The target is a response regulator receiver domain-containing protein from Chitinophaga.

Target sequence: MTRKILITESEVDIKLLLSSLLKKHYQISFVNDAKLLLEGAFEKPDLFILNSQLPDHNILEVCRRLKSDINTKEIPILIISASEDIDSLMEACPGDDFIRKPFSGSELLAKVHSAINTNITSK

Starting nanobody, numbered sequentially along the chain: QVQLVETGGGLVQAGGSLRLSCATSGFTSIIILSGWYRQAPGKERELVASILISGEIYYADSVKGRFTISRDNAKNTISLEMNSLKPDDTAVYYCNIIIRPRFFKRNWGQGTQVTVSS

Structure prediction before any mutation:
């Protein structure tokens, strides 16, 4: 069964670029604003990718909400951030991973693979 | 250091055609995403067309069938052939590239005005 990734991204050409990189191995869906995840109207994925702008208070709140909800707390989260203080993001999203912008396609693929395929053993 | 220069804009009557060109320079790596955006007065900048490194092409619904994007990798140019122009196509047109390895770093041109009179 193909693993599902839900990505917060609003720009169509960036969505296409991310899809072209990831769609060979995963089923990809998008939400334009991370705050929409607080509304609960999404199909449950195997990985959340939260793309944030610095400093993005909404990403920390979304992460806390997802980790407190029984239906989503076991789903790994990968945060894409330009933040120079990733340590504060890690404190709000313990047990999840981060990737700092800018990055290569190979770096993203490695992070996604690690998050999806080793999440059971890392708990 | 990365430079993008748009040319080919101007004033044209409705139903007419224009060809925009974007010359890119100041880098040695590979373009992974290139495209054209436009911004009309009082509106947000919108994607018009783009080409991925794979060759996959996207067109906005409003321009599909009328506009053609192309890329010449040897000359590092991106072109937009615009046919059957409408007054609603009036905007400043910007070219944009992302070059490896900076996946989320856009490089923008300064824009060229396209004005379509009725």
């Amino acid at each position: 069964m193909t693993r599902k990734i839900l990505i917060t991204e609003s720009e169509v050409d960036i969505k296409l670029l991310l899809s072209s990189l990831l769609k060979k191995h995963y089923q990809i869906s998008f939400v334009n604003d991370a705050k929409l995840l607080l509304e609960g109207a999404f199909e449950k994925p195997d990985l959340f990718i939260l793309n944030s702008q610095l400093p993005d208070h909404n990403i920390l709140e979304v992460c806390r909400r997802l980790k407190s909800d029984i239906n989503t707390k076991e789903i790994p989260i990968l945060i894409i951030s330009a933040s120079e203080d990733i340590d504060s993001l890690m404190e709000a999203c313990p047990g999840d991973d981060f990737i700092r912008k800018p990055f290569s396609g190979s770096e993203l693929l490695a992070k996604v693979h690690s998050a999806i395929n080793t999440n059971i053993t890392s708990k | 250091q990365v430079q993008l220069v748009e040319t080919g804009g101007g004033l044209v009557q409705a139903g007419g055609s224009l060809r925009l060109s974007c010359a890119t320079s100041g880098f040695t790596s590979i373009i992974i995403l290139s495209g054209w955006y436009r911004q009309a007065p009082g509106k947000e900048r919108e994607l018009v067309a783009s080409i991925l490194i794979s060759g996959e092409i996207y067109y906005a619904d409003s321009v599909k069938g009328r506009f053609t994007i192309s890329r010449d990798n040897a000359k590092n140019t991106i072109s937009l052939e615009m046919n059957s122009l409408k007054p609603d196509d009036t905007a400043v047109y910007y070219c944009n590239i992302i070059i490896r390895p900076r996946f989320f770093k856009r490089n923008w041109g300064q824009g060229t005005q396209v004005t379509v009179s009725s």

All structures and binding outcomes here are computed predictions, and none comes from a measurement.

## Step 1: P101D

Problem: What happens when P101D replaces a proline in the nanobody's CDR3 with aspartate?

Solution: The mutation is predicted to boost binding. Proline grazes target F103 and S104, and aspartate grazes only F103. Elsewhere, binder S50 gains a hydrogen bond to target D13, while binder L47 loses contact with target V12. The local contacts explain little, though a less constrained loop or the added charge may help. This variant becomes the parent sequence, the best design so far, on which further mutations are made.

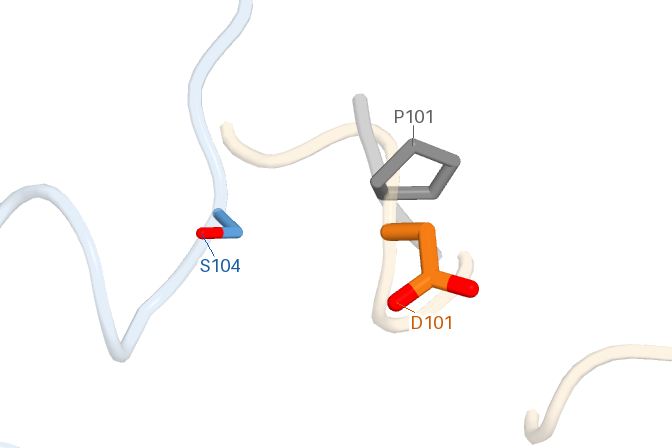
P101D beside target S104, with the old side chain in gray, the new one in orange and the target in blue. Here and below, any dashes link polar atoms that lie close in one sampled model; some don't hold up in repeat predictions, and the text doesn't count them.

## Step 2: L52V and Y58M

Problem: In CDR2, L52V shortens a leucine and Y58M trades a ring for a flexible chain. How does the pair fare?

Solution: Predicted binding is essentially unchanged. Binder L52 rests against target L16, whereas V52 meets both L16 and L17. Binder Y58 covers target V12 and L16, whereas M58 keeps only V12. Binder E56 also gains a salt bridge to target K23. Gains and losses may offset each other, and neither mutation is kept.

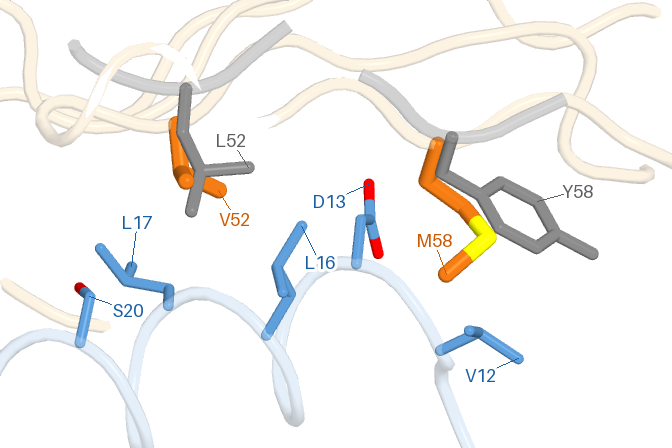
L52V and Y58M with target V12, D13, L16, L17 and S20.

## Step 3: R100E

Problem: R100E turns a positive charge in CDR3 into a negative one. What follows?

Solution: The variant is predicted to bind better and becomes the parent sequence. Arginine brushes target S104 and G105, and glutamate extends this faint contact to target F103 and S106. Target G105 and S106 begin a helix, where exposed backbone NH groups generally welcome a negative charge. That may be why glutamate suits the site.

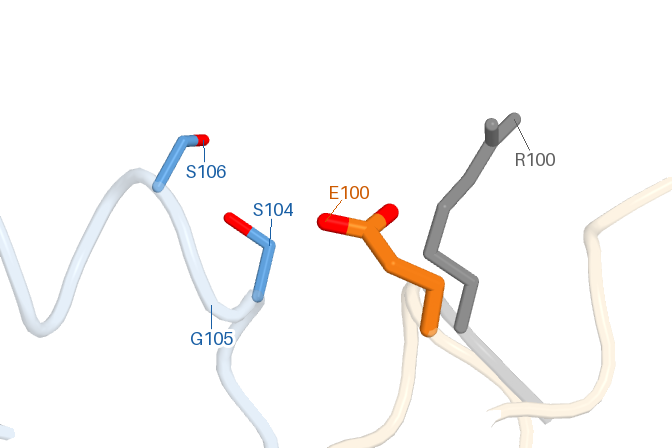
R100E next to target S104, G105 and S106.

## Step 4: I32V

Problem: Does it matter if I32V trims a methyl group from CDR1?

Solution: Predicted binding stays about the same. Isoleucine and valine both lie against target L17, so the extra carbon seems dispensable for this hydrophobic contact. The parent sequence keeps I32.

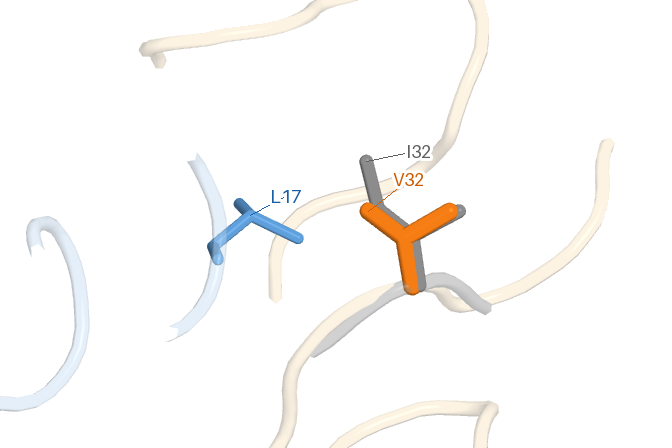
I32V beside target L17.

## Step 5: Y58W and E100T

Problem: Y58W enlarges an aromatic residue in CDR2, and E100T puts a short, neutral side chain in CDR3. What is their joint effect?

Solution: Together they are predicted to diminish binding, and both are discarded. Binder W58 covers target V12 and L16 just as tyrosine does. Binder T100, however, loses glutamate's light contact with target F103 through S106, and binder L33 comes away from target L17. Losing the acid near the helix start is a plausible cause, but its effect cannot be separated from that of the larger ring.

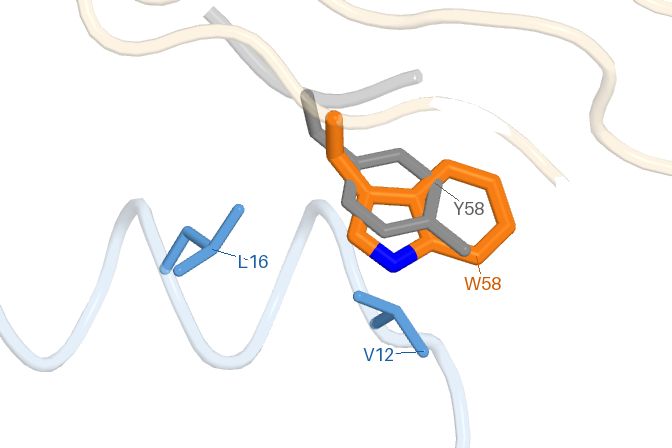
Y58W with target V12 and L16.

## Step 6: L33V

Problem: How does the complex respond to L33V, which shortens a hydrophobic side chain in CDR1?

Solution: Predicted binding is reduced, so L33 stays. Both leucine and valine touch target D13 and L17, and the contacts alone do not explain the difference. Valine branches closer to the backbone and may fill the same space less snugly.

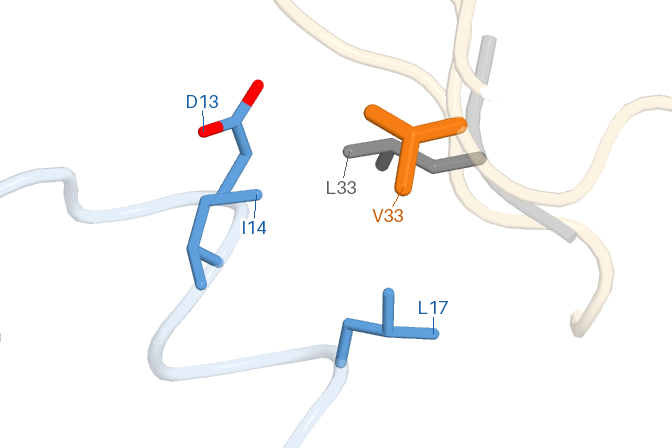
L33V near target D13, I14 and L17.

## Step 7: E100D

Problem: E100D keeps the negative charge in CDR3 but shortens its reach. What does that do?

Solution: The variant is predicted to bind about as well as the parent sequence, which retains E100. Aspartate still skims target F103, S104 and G105, although it no longer reaches S106. Alongside the arginine and threonine variants, this suggests that charge matters more here than exact length.

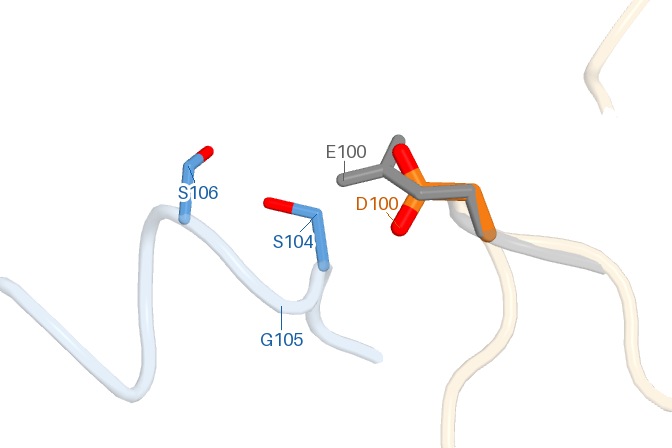
E100D beside target S104, G105 and S106.

## Step 8: L33N

Problem: What if L33N replaces the CDR1 leucine with a polar residue of similar size?

Solution: This mutation is predicted to destabilize the complex and is dropped. Asparagine forms a hydrogen bond to target D13 but gives up leucine's packing against D13 and L17. Binder S50 loses its own hydrogen bond to D13, and binder F103 loses contact with target S104 and G105. The design appears to swap one polar partner of D13 for another while sacrificing hydrophobic contact.

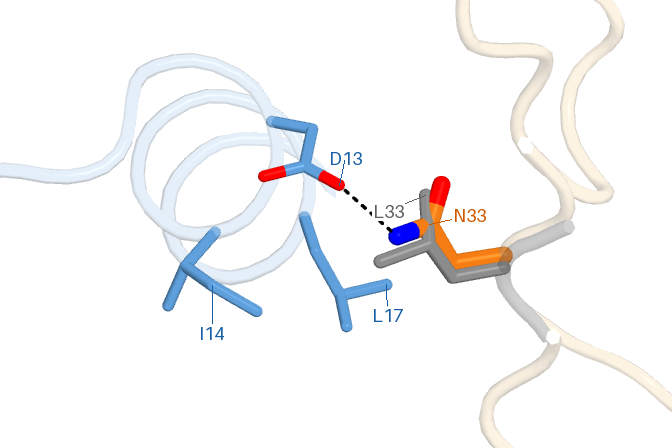
L33N with target D13, I14 and L17.

## Step 9: F104L

Problem: F104L exchanges an aromatic ring in CDR3 for a smaller aliphatic side chain. How does the design fare?

Solution: Predicted binding is improved, and L104 joins the parent sequence. Phenylalanine contacts target I14, L18, I80, K101 and F103, while leucine keeps only I14 and L18. Meanwhile, binder I98 gains contact with target L17. The smaller residue may let CDR3 settle more comfortably against the helix, so touching more residues need not mean a better fit.

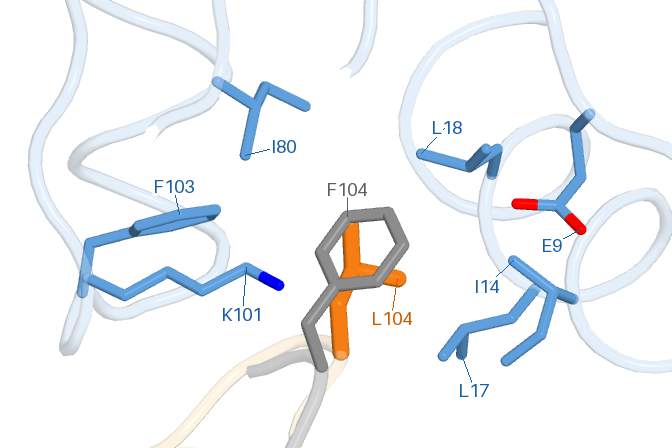
F104L among target residues including I14, L17, L18, I80, K101 and F103.

## Step 10: F103M

Problem: What comes of F103M, which replaces the neighboring CDR3 phenylalanine with methionine?

Solution: There is no appreciable change in predicted binding. Methionine preserves the backbone hydrogen bond to target F103 and the packing against target L17, F103, S104 and G105. It loses target L21 and L108, while binder L104 picks up target F103. A long hydrophobic chain seems an adequate substitute for the ring, but the parent sequence keeps phenylalanine.

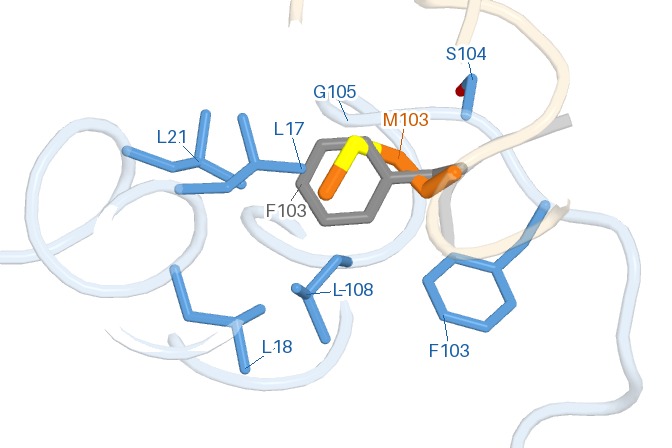
Binder F103M with target L17, L18, L21, F103, S104, G105 and L108.

## Step 11: I32V and S54D

Problem: I32V in CDR1 now comes with S54D, which adds an acid to CDR2. What is the result?

Solution: The pair is predicted to stabilize the complex, and both mutations are carried forward. Binder V32 retains the contact with target L17, and D54 lightly meets target S20, where serine has no lasting contact. Farther away, binder E100 gains a backbone-to-backbone hydrogen bond with target G105 and a hydrogen bond to the backbone of S106. Packing against target D13 passes from binder S50 to Y37.

Because I32V alone is neutral in step 4, S54D is the likelier contributor. The parent sequence has changed since then, however, and S54D is not tested alone.

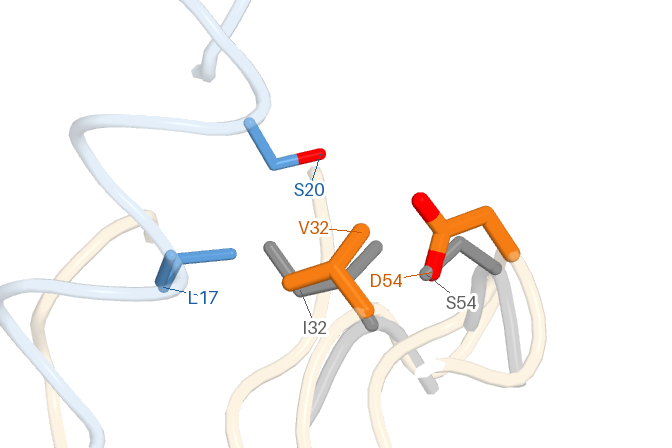
I32V and S54D with target L17 and S20.

## Step 12: E56D

Problem: What is the effect of shortening a CDR2 acid with E56D?

Solution: Predicted binding is effectively unchanged, and E56 remains. Glutamate only grazes target L16, and aspartate makes no persistent contact. The salt bridge to target K23 seen in some other variants is absent from this parent sequence, so there seems little to lose.

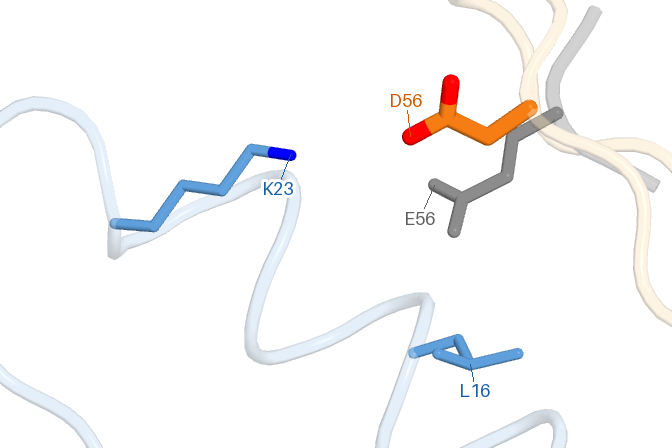
E56D near target L16 and K23.

## Step 13: L33V

Problem: With L104, V32 and D54 now in the binder, how does L33V in CDR1 behave?

Solution: The variant is again predicted to bind worse and is set aside. Valine keeps leucine's contacts with target D13 and L17, but binder Y37 stops packing against D13. Taken with the earlier valine and asparagine results, this suggests that position 33 needs both leucine's reach and its hydrophobic character.

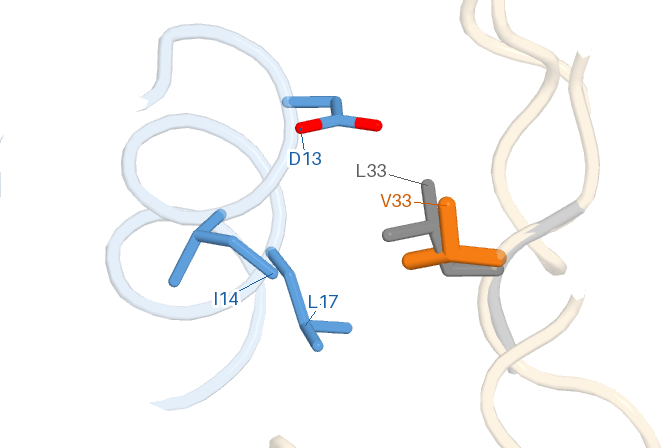
L33V beside target D13, I14 and L17.

## Step 14: F103N

Problem: F103N puts a small amide in place of the CDR3 phenylalanine. How does the complex respond?

Solution: Predicted binding is sharply reduced, and the mutation is rejected. Phenylalanine lies against target L17, L21, F103, S104, G105 and L108. Asparagine keeps only the packing with target F103 and loses the backbone hydrogen bond to it. Binder E100 also loses hydrogen bonds to the backbone of target G105 and S106.

A new salt bridge from binder E56 to target K23 and a contact from binder L104 to target F103 do not compensate. Since methionine is tolerated, the site probably needs hydrophobic bulk more than aromaticity.

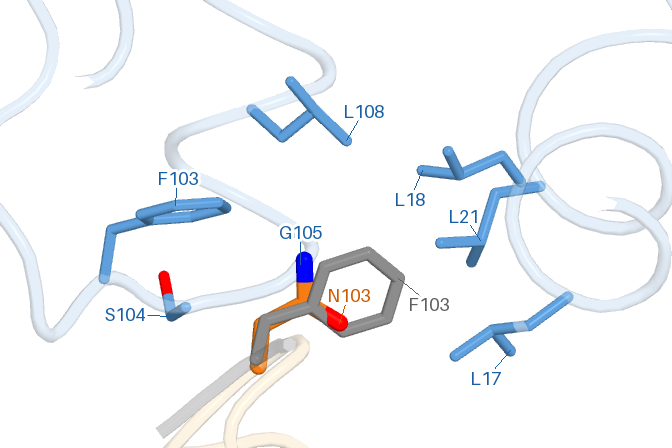
Binder F103N with target L17, L18, L21, F103, S104, G105 and L108.

## Step 15: D101T

Problem: What happens when D101T replaces the CDR3 aspartate with a neutral, branched threonine?

Solution: The mutation is predicted to diminish binding greatly, so D101 stays. Aspartate only brushes target F103 and S104, and threonine has no stable contact, yet changes spread across the interface. Binder L33 loses target L17, binder S50 loses its hydrogen bond to target D13, and binder E100 loses its backbone-to-backbone bond with target G105.

In exchange, binder E56 forms a salt bridge with target K23, binder F103 meets target P102, and binder L104 makes a backbone hydrogen bond with target F103. This rearrangement suggests that aspartate, favored over both proline and threonine, helps set the shape or placement of CDR3.

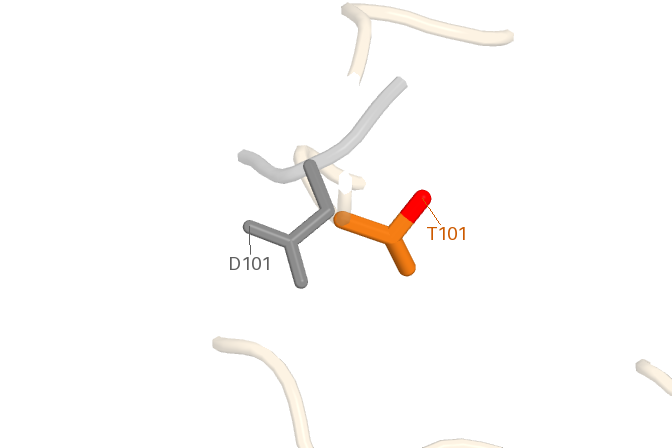
D101T, with the old binder laid onto the new pose and no target residue close enough to be drawn.

## What the predictions favor

The best design comes from step 11 and carries I32V, S54D, R100E, P101D and F104L. It is predicted to bind far better than the starting nanobody, and its interface is modelled with confidence.

Final sequence: QVQLVETGGGLVQAGGSLRLSCATSGFTSIIVLSGWYRQAPGKERELVASILIDGEIYYADSVKGRFTISRDNAKNTISLEMNSLKPDDTAVYYCNIIIEDRFLKRNWGQGTQVTVSS

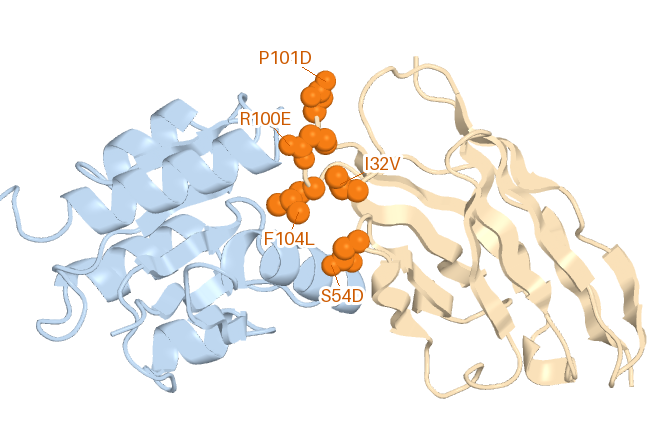
The whole final complex, with the target in pale blue, the binder in pale orange and the side chains that differ from the start as orange spheres.

The predictions favor a CDR3 that fills the hydrophobic surface around target L17, L18, L21, F103 and L108. Binder position 103 calls for a large nonpolar residue, phenylalanine or methionine, with its backbone bonded to target F103. At binder position 104, leucine against target L18 is preferred to phenylalanine. Glutamate or aspartate suits binder position 100, by the helix start at target G105 and S106, and aspartate suits position 101 despite its slight contact.

Along the target helix bearing D13 and L17, the favored binder has leucine at position 33. Binder Y37 and S50 hydrogen-bond to target D13, and binder R106 forms salt bridges with target E11 and D13, though these residues are not tested by mutation. Binder positions 32, 52 and 58 supply nonpolar contact and appear more tolerant, as does the peripheral position 56. Aspartate at 54 is supported only together with V32.

The predictions argue against valine or asparagine at binder position 33, arginine at 100 and, most strongly, threonine at 101 or a small polar residue such as asparagine at 103.